The target is a helix-turn-helix type 11 domain-containing protein from Gammaproteobacteria.

Target sequence: MSEHSKTKTSFYRRLYVAWLISQGANSVPKIIETTGMPRRTAQDTLAAIHELDIDMENTNGTYRVVNWGAVNQSWVDTHIQQIRNVLGYP

Starting nanobody, numbered sequentially along the chain: QWQLVESGGGLVQAGGSLRLSCTASGFTLSTLYMGWYRQTAGNEREWVAPIFPDGGTLYADSVKGRFTISRDNAKNTVYLQMNSLKPEDTAVYYCATREAGFQGEASWGQGTPVTVSS

In silico complex, binder last:
Amino acid sequence: MSEHSKTKTSFYRRLYVAWLISQGANSVPKIIETTGMPRRTAQDTLAAIHELDIDMENTNGTYRVVNWGAVNQSWVDTHIQQIRNVLGYP
Amino acid sequence: QWQLVESGGGLVQAGGSLRLSCTASGFTLSTLYMGWYRQTAGNEREWVAPIFPDGGTLYADSVKGRFTISRDNAKNTVYLQMNSLKPEDTAVYYCATREAGFQGEASWGQGTPVTVSS
């Protein structure tokens, strides 16, 4: 079991899902297939991304990142392996 | 039993090319997520390139433009064409699969080592 706080893992999960969408894993099935996370977790994470001021569009279940808002996208890109490791995803 | 077998690894000079194969036995690949991952000594596995059931593909930034993932359903095989190889690409390469919509751990192959010399 992870030793990281739920606050950190929830924050990292939102970053990771936004990043996956930006890379083309832009639907709930693709997010699940890439990560192995429960469907409800994927759906709840997607619904919470706007809390980071990341703007997304949802067109019939296909998502697109419109604006990263206050999030430093370059940091996410260069630390994606760390984020994946904290979340326990392959 | 379900098995994934990677092959095609080896020693190659920088700038060279290799084609990795991942062949499934005991199940059919055409409806599954497949992904290539790699692992260097002392590090965790890195995501390299998935191919989704709908045929969509993704690539890590470090390999975009150099690596191509593809699938041959008749041979039940997924390929990773690796061009313009760099010493940084040296790793053991693994393929993994997950049923569409499956939650939890992926099924992994045994790995095929790739060494890129300068």

All structures and binding effects described here were predicted by computation, not measured in experiments.

## Design 1: R98L

My read on R98L was a probable loss in predicted affinity. In the binder's CDR3 loop, Arg98 had hydrogen-bonded to the backbone of target Glu33 and rested against Glu33 and Gly36. A leucine side chain cannot donate that bond, which may be why the variant could not be placed reliably. The starting design remained the incumbent.

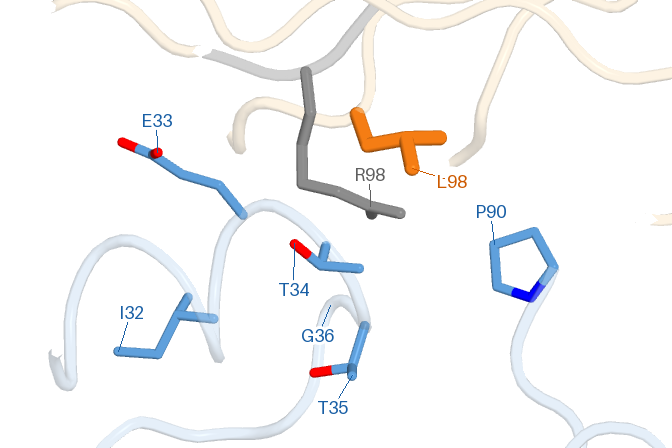
R98L overlaid on the earlier pose, with the old side chain gray, the new one orange and target residues, including Glu33 and Gly36, blue. In every panel, a dashed line is a polar contact in that particular model; the text follows the consensus of the predictions, so the two can differ.

## Design 2: Y33D and F52G

Together, Y33D and F52G made predicted binding weaker. Tyr33 in CDR1 had lain against target Glu33 and Thr34, and Phe52 in CDR2 against target Ala25 and Lys30. With both rings gone, no dependable pose emerged, and either substitution could have been responsible.

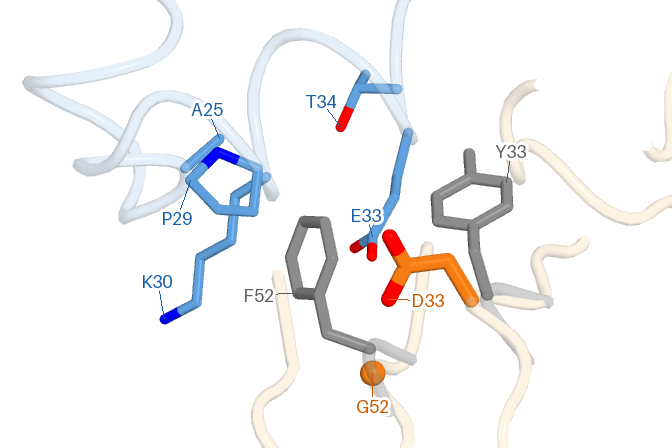
Y33D and F52G overlaid on the earlier pose, near target Ala25, Lys30, Glu33 and Thr34.

## Design 3: R98K and F102M

In the variant with R98K and F102M, the binder's modelled hold was weaker. Its placement became uncertain too. Lysine kept the charge of Arg98 but lacked its flat guanidinium group, a versatile hydrogen-bond donor. Phe102 in CDR3 had only grazed target Ile32, although its replacement could also have contributed.

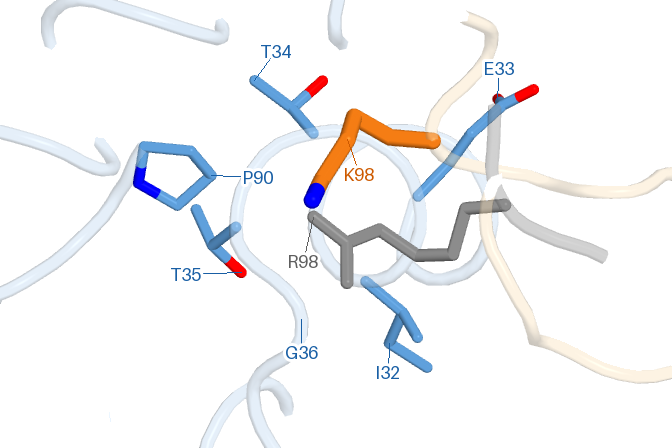
R98K beside target Glu33, Thr34 and Gly36.

## Design 4: Y33Q

The model suggested that Y33Q left affinity lower than before. Glutamine could still offer hydrogen bonds, yet the complex had no reliable arrangement. This single substitution implied that the tyrosine ring's packing against target Glu33 and Thr34 mattered.

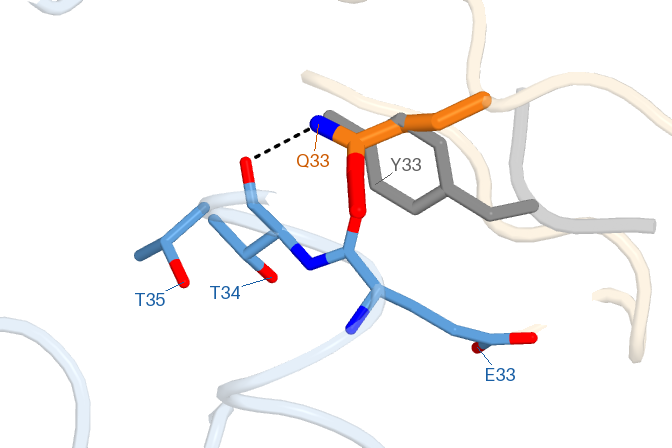
Y33Q beside target Glu33, Thr34 and Thr35.

## Design 5: P53T

Consider P53T, which was predicted to help binding. Pro53 in CDR2 had simply leaned on target Glu33. Threonine kept that contact and hydrogen-bonded to Glu33 through both its backbone and its side chain. Proline has neither an amide hydrogen nor a hydroxyl, so these donors plausibly explained the gain. Binder Phe52 also reached Glu33, while binder Lys64 lost its hydrogen bond to target Gln23. This design became the incumbent.

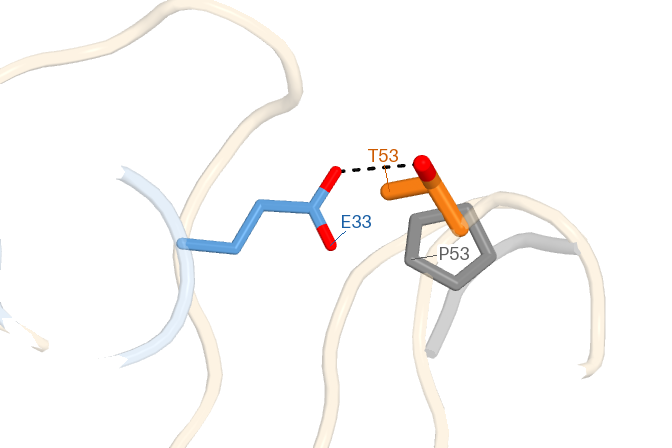
P53T beside target Glu33.

## Design 6: F52E

I read F52E as a large loss in predicted affinity. The binder's phenylalanine had covered target Ala25, Lys30 and Glu33, whereas glutamate gave no trustworthy pose. Pairing with Lys30 was conceivable, but lost packing and repulsion from Glu33 probably counted for more.

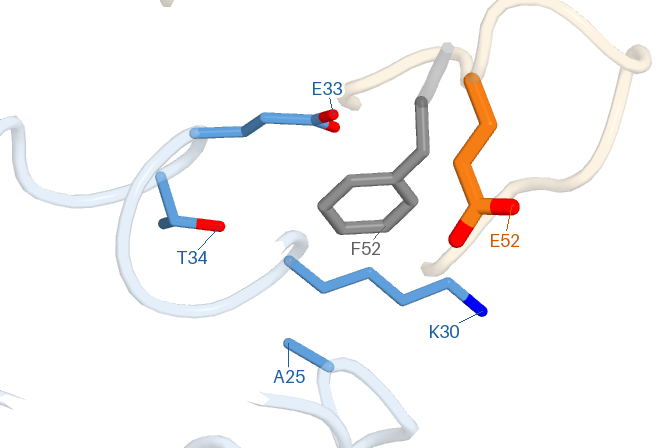
F52E overlaid on the earlier pose, near target Ala25, Lys30 and Glu33.

## Design 7: T53F

T53F made computed binding far weaker. It removed the hydroxyl that had bonded to target Glu33, and the model could no longer settle on a placement. The ring may also have been too bulky for a site that had accommodated proline and threonine.

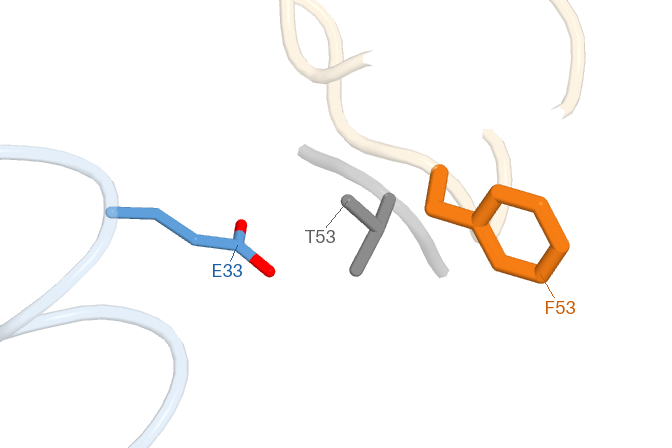
T53F overlaid on the earlier pose, near target Glu33.

## Design 8: F52L

In the F52L variant, the binder's predicted hold was much weaker. Leucine preserved hydrophobicity but yielded no convincing complex. The surface formed by target Ala25, Lys30 and Glu33 seemed to need the reach and flat face of a ring.

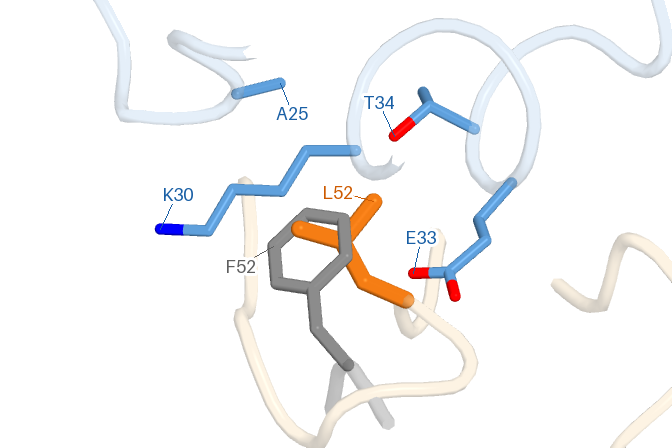
F52L beside target Ala25, Lys30 and Glu33.

## Design 9: G56L and Q103G

The model put affinity higher with G56L and Q103G. Gly56 in CDR2 had made no consistent contact, whereas leucine settled against target Gly24, Ala25 and Lys30, taking over Gly24 and Ala25 from binder Leu58. In CDR3, position 103 gave up packing against target Pro38 and merely brushed Gly36.

Elsewhere, binder Tyr33 gained a hydrogen bond to target Thr34, binder Phe52 reached that same threonine, and the backbone of binder Trp47 bonded to target Gln81. The leucine's packing was a plausible cause, but neither substitution was tested alone. Both joined P53T in the incumbent.

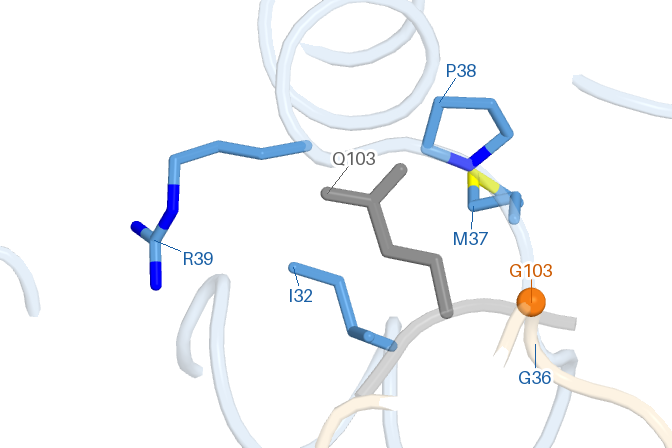
Q103G near target Gly36, Met37 and Pro38.

## Design 10: Y33Q and D54Y

Take Y33Q with D54Y: the pair hurt predicted binding. Binder Gln33 scarcely reached target Glu33 and lost the tyrosine's bond to Thr34. In CDR2, Asp54 had formed a salt bridge with target Lys30. Tyr54 instead spread across target Gly24, Ala25, Lys30 and Glu33 and hydrogen-bonded to Thr34.

The binder shifted, gaining some contacts but separating its Tyr37, Glu44 and Glu46 from target Pro90, Asn85 and Gln81, respectively. The new packing apparently did not repay the losses.

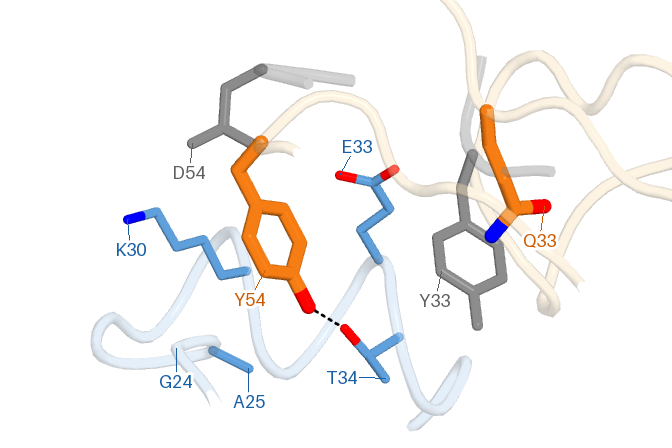
D54Y and Y33Q near target Lys30, Glu33 and Thr34.

## Design 11: Y33W and R98K

My read on Y33W with R98K was a steep drop in predicted affinity. Tryptophan still met target Glu33 but lost Thr34. Lysine bonded to the target backbone at Thr34 instead of Glu33 and lost arginine's packing. A new bond from binder Tyr37 to the backbone of target Pro90 did not compensate. Keeping aromaticity and charge seemed insufficient without the original geometry.

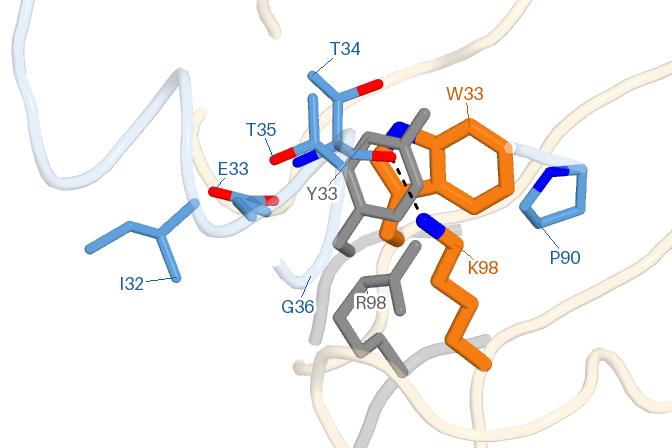
R98K and Y33W near target Glu33, Thr34 and Gly36.

## Design 12: L56F and G104E

L56F and G104E made no real difference to predicted binding. Phenylalanine covered target Gly24, Ala25 and Lys30 as leucine had, and Glu104 in CDR3, like glycine, only skimmed target Gly36. Binder Lys64 regained its bond to target Gln23 without evident benefit. Neither substitution was carried forward.

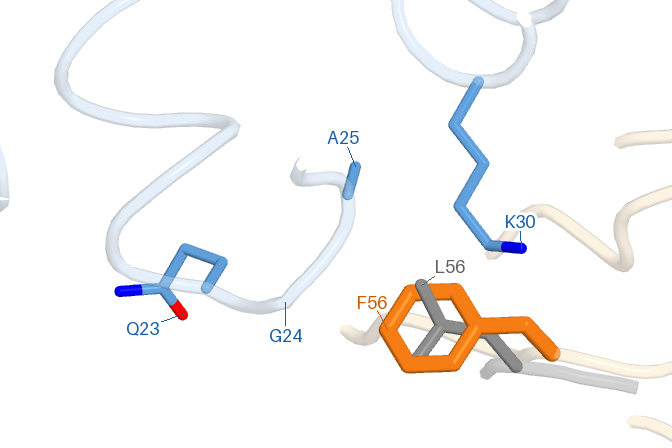
L56F beside target Gly24, Ala25 and Lys30.

## Design 13: G104P and A106L

With G104P and A106L, the binder's modelled hold was stronger. Ala106 in CDR3 had lacked a steady partner, but the longer leucine reached target Pro90, a good nonpolar match. Binder Pro104 still only brushed target Gly36, though it may have stiffened the loop. Their contributions could not be separated, and both entered the incumbent.

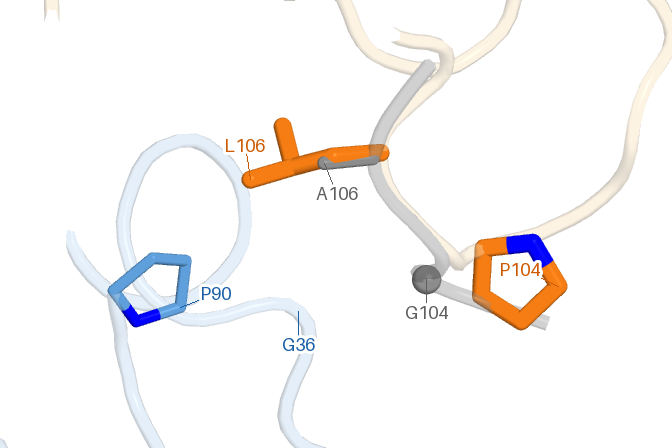
G104P and A106L near target Gly36 and Pro90.

## Design 14: F52L

The model suggested that F52L, made in this newer incumbent, left affinity far lower. Binder Phe52 had by then spanned target Ala25, Lys30, Glu33 and Thr34, and leucine again left the pose unresolved. Gains elsewhere had apparently not made the ring dispensable.

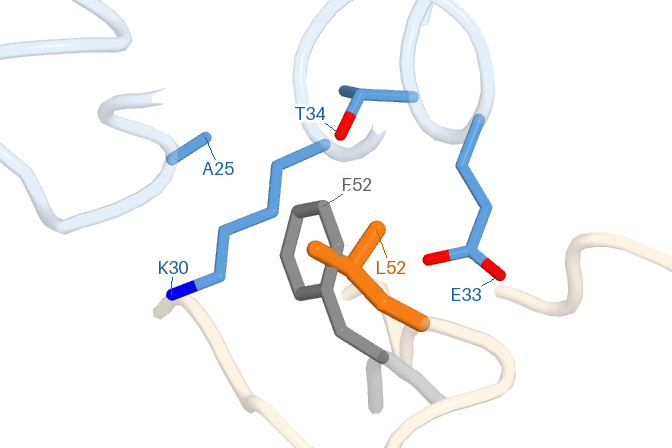
F52L near target Ala25, Lys30, Glu33 and Thr34.

## Design 15: Y33N and R98L

Next came Y33N with R98L, which badly hurt predicted binding. The pair removed the tyrosine bonded to target Thr34 and the arginine that by then gripped the backbone of target Glu33 and Thr34. No credible pose remained, consistent with earlier losses at each position.

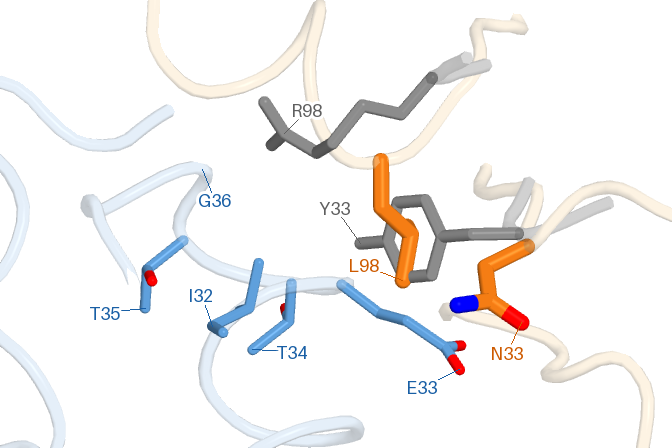
R98L and Y33N overlaid on the earlier pose, near target Glu33, Thr34 and Gly36.

## Design 16: R98S

I read R98S as a large loss in computed affinity. Serine made only glancing contact with target Glu33 and was probably too short to replace arginine's bonds to the target backbone. The binder shifted and its Tyr33 lost the bond to target Thr34, suggesting that Arg98 also held neighbouring contacts in register.

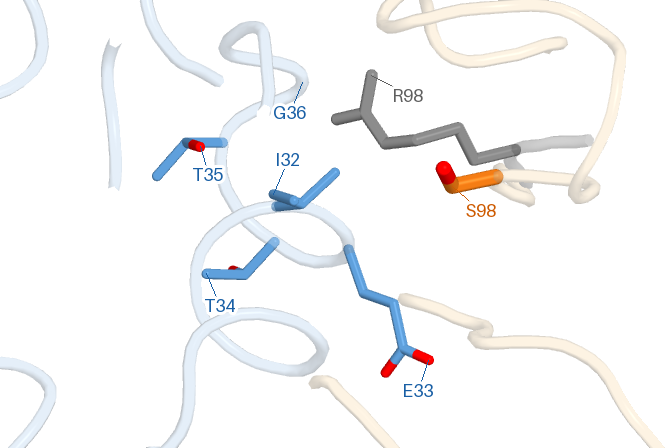
R98S beside target Glu33, Thr34 and Gly36.

## Design 17: Y33N and T53R

Y33N and T53R made predicted binding much weaker. Both replaced residues had touched target Glu33, and the variant could not be positioned with confidence. Arginine might have attracted that glutamate, but any attraction seemingly failed to offset the lost tyrosine and threonine contacts.

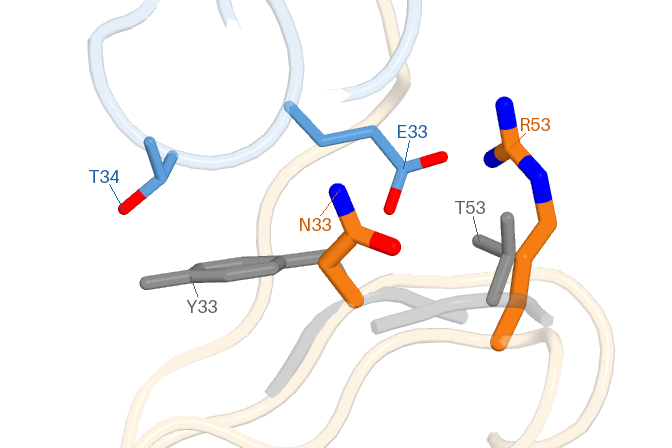
Y33N and T53R overlaid on the earlier pose, near target Glu33 and Thr34.

## Design 18: L58G and L106F

In the variant with L58G and L106F, the binder's predicted hold was far weaker. Glycine removed the CDR2 side chain resting on target Gln23, while phenylalanine may have crowded target Pro90. Without a reliable pose or separate tests, the cause remained open.

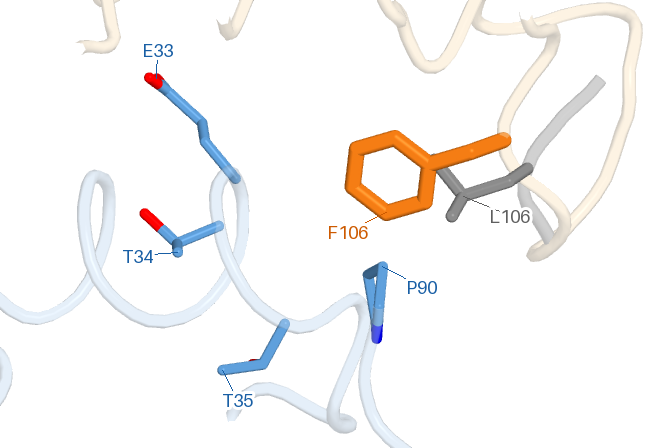
L106F with target Glu33, Thr34, Thr35 and Pro90.

## What the predictions favored

Design 13 was the best overall, with predicted binding far stronger than the starting nanobody's. It carried P53T, G56L, Q103G, G104P and A106L.

Final sequence: QWQLVESGGGLVQAGGSLRLSCTASGFTLSTLYMGWYRQTAGNEREWVAPIFTDGLTLYADSVKGRFTISRDNAKNTVYLQMNSLKPEDTAVYYCATREAGFGPELSWGQGTPVTVSS

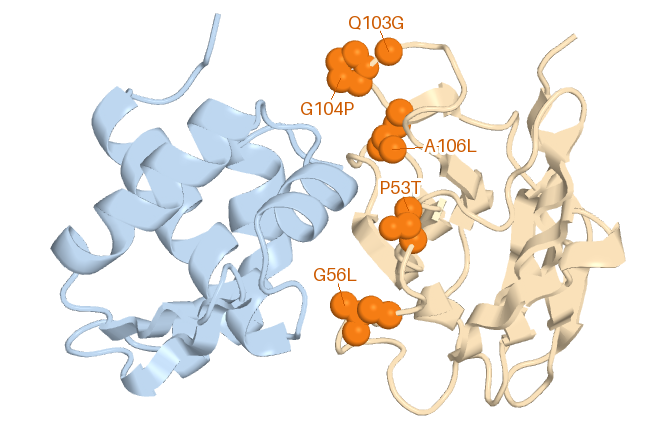
The final complex, with the target pale blue, the binder pale orange and side chains that differ from the start as orange spheres.

The predictions favored a binder that closely fitted the target helix bearing Lys30, Glu33 and Thr34. On the binder, that meant tyrosine at 33 for packing and hydrogen bonding, phenylalanine at 52 for a broad flat face, a small donor such as threonine at 53, and arginine at 98 to reach the target backbone. Asp54 supplied a salt bridge to target Lys30, though its contribution was never isolated.

Around that core, the favored designs added hydrophobic contact: leucine or phenylalanine at 56 against target Gly24 and Ala25, Leu58 against target Gln23, and Leu106 against target Pro90. The binder's framework residues Tyr37, Trp47 and Trp108 also met Pro90, but were never varied.

The predictions argued against removing the rings at binder positions 33 and 52, adding bulk at 53, or shortening Arg98. Even a seemingly conservative exchange, phenylalanine to leucine at 52, was one to avoid.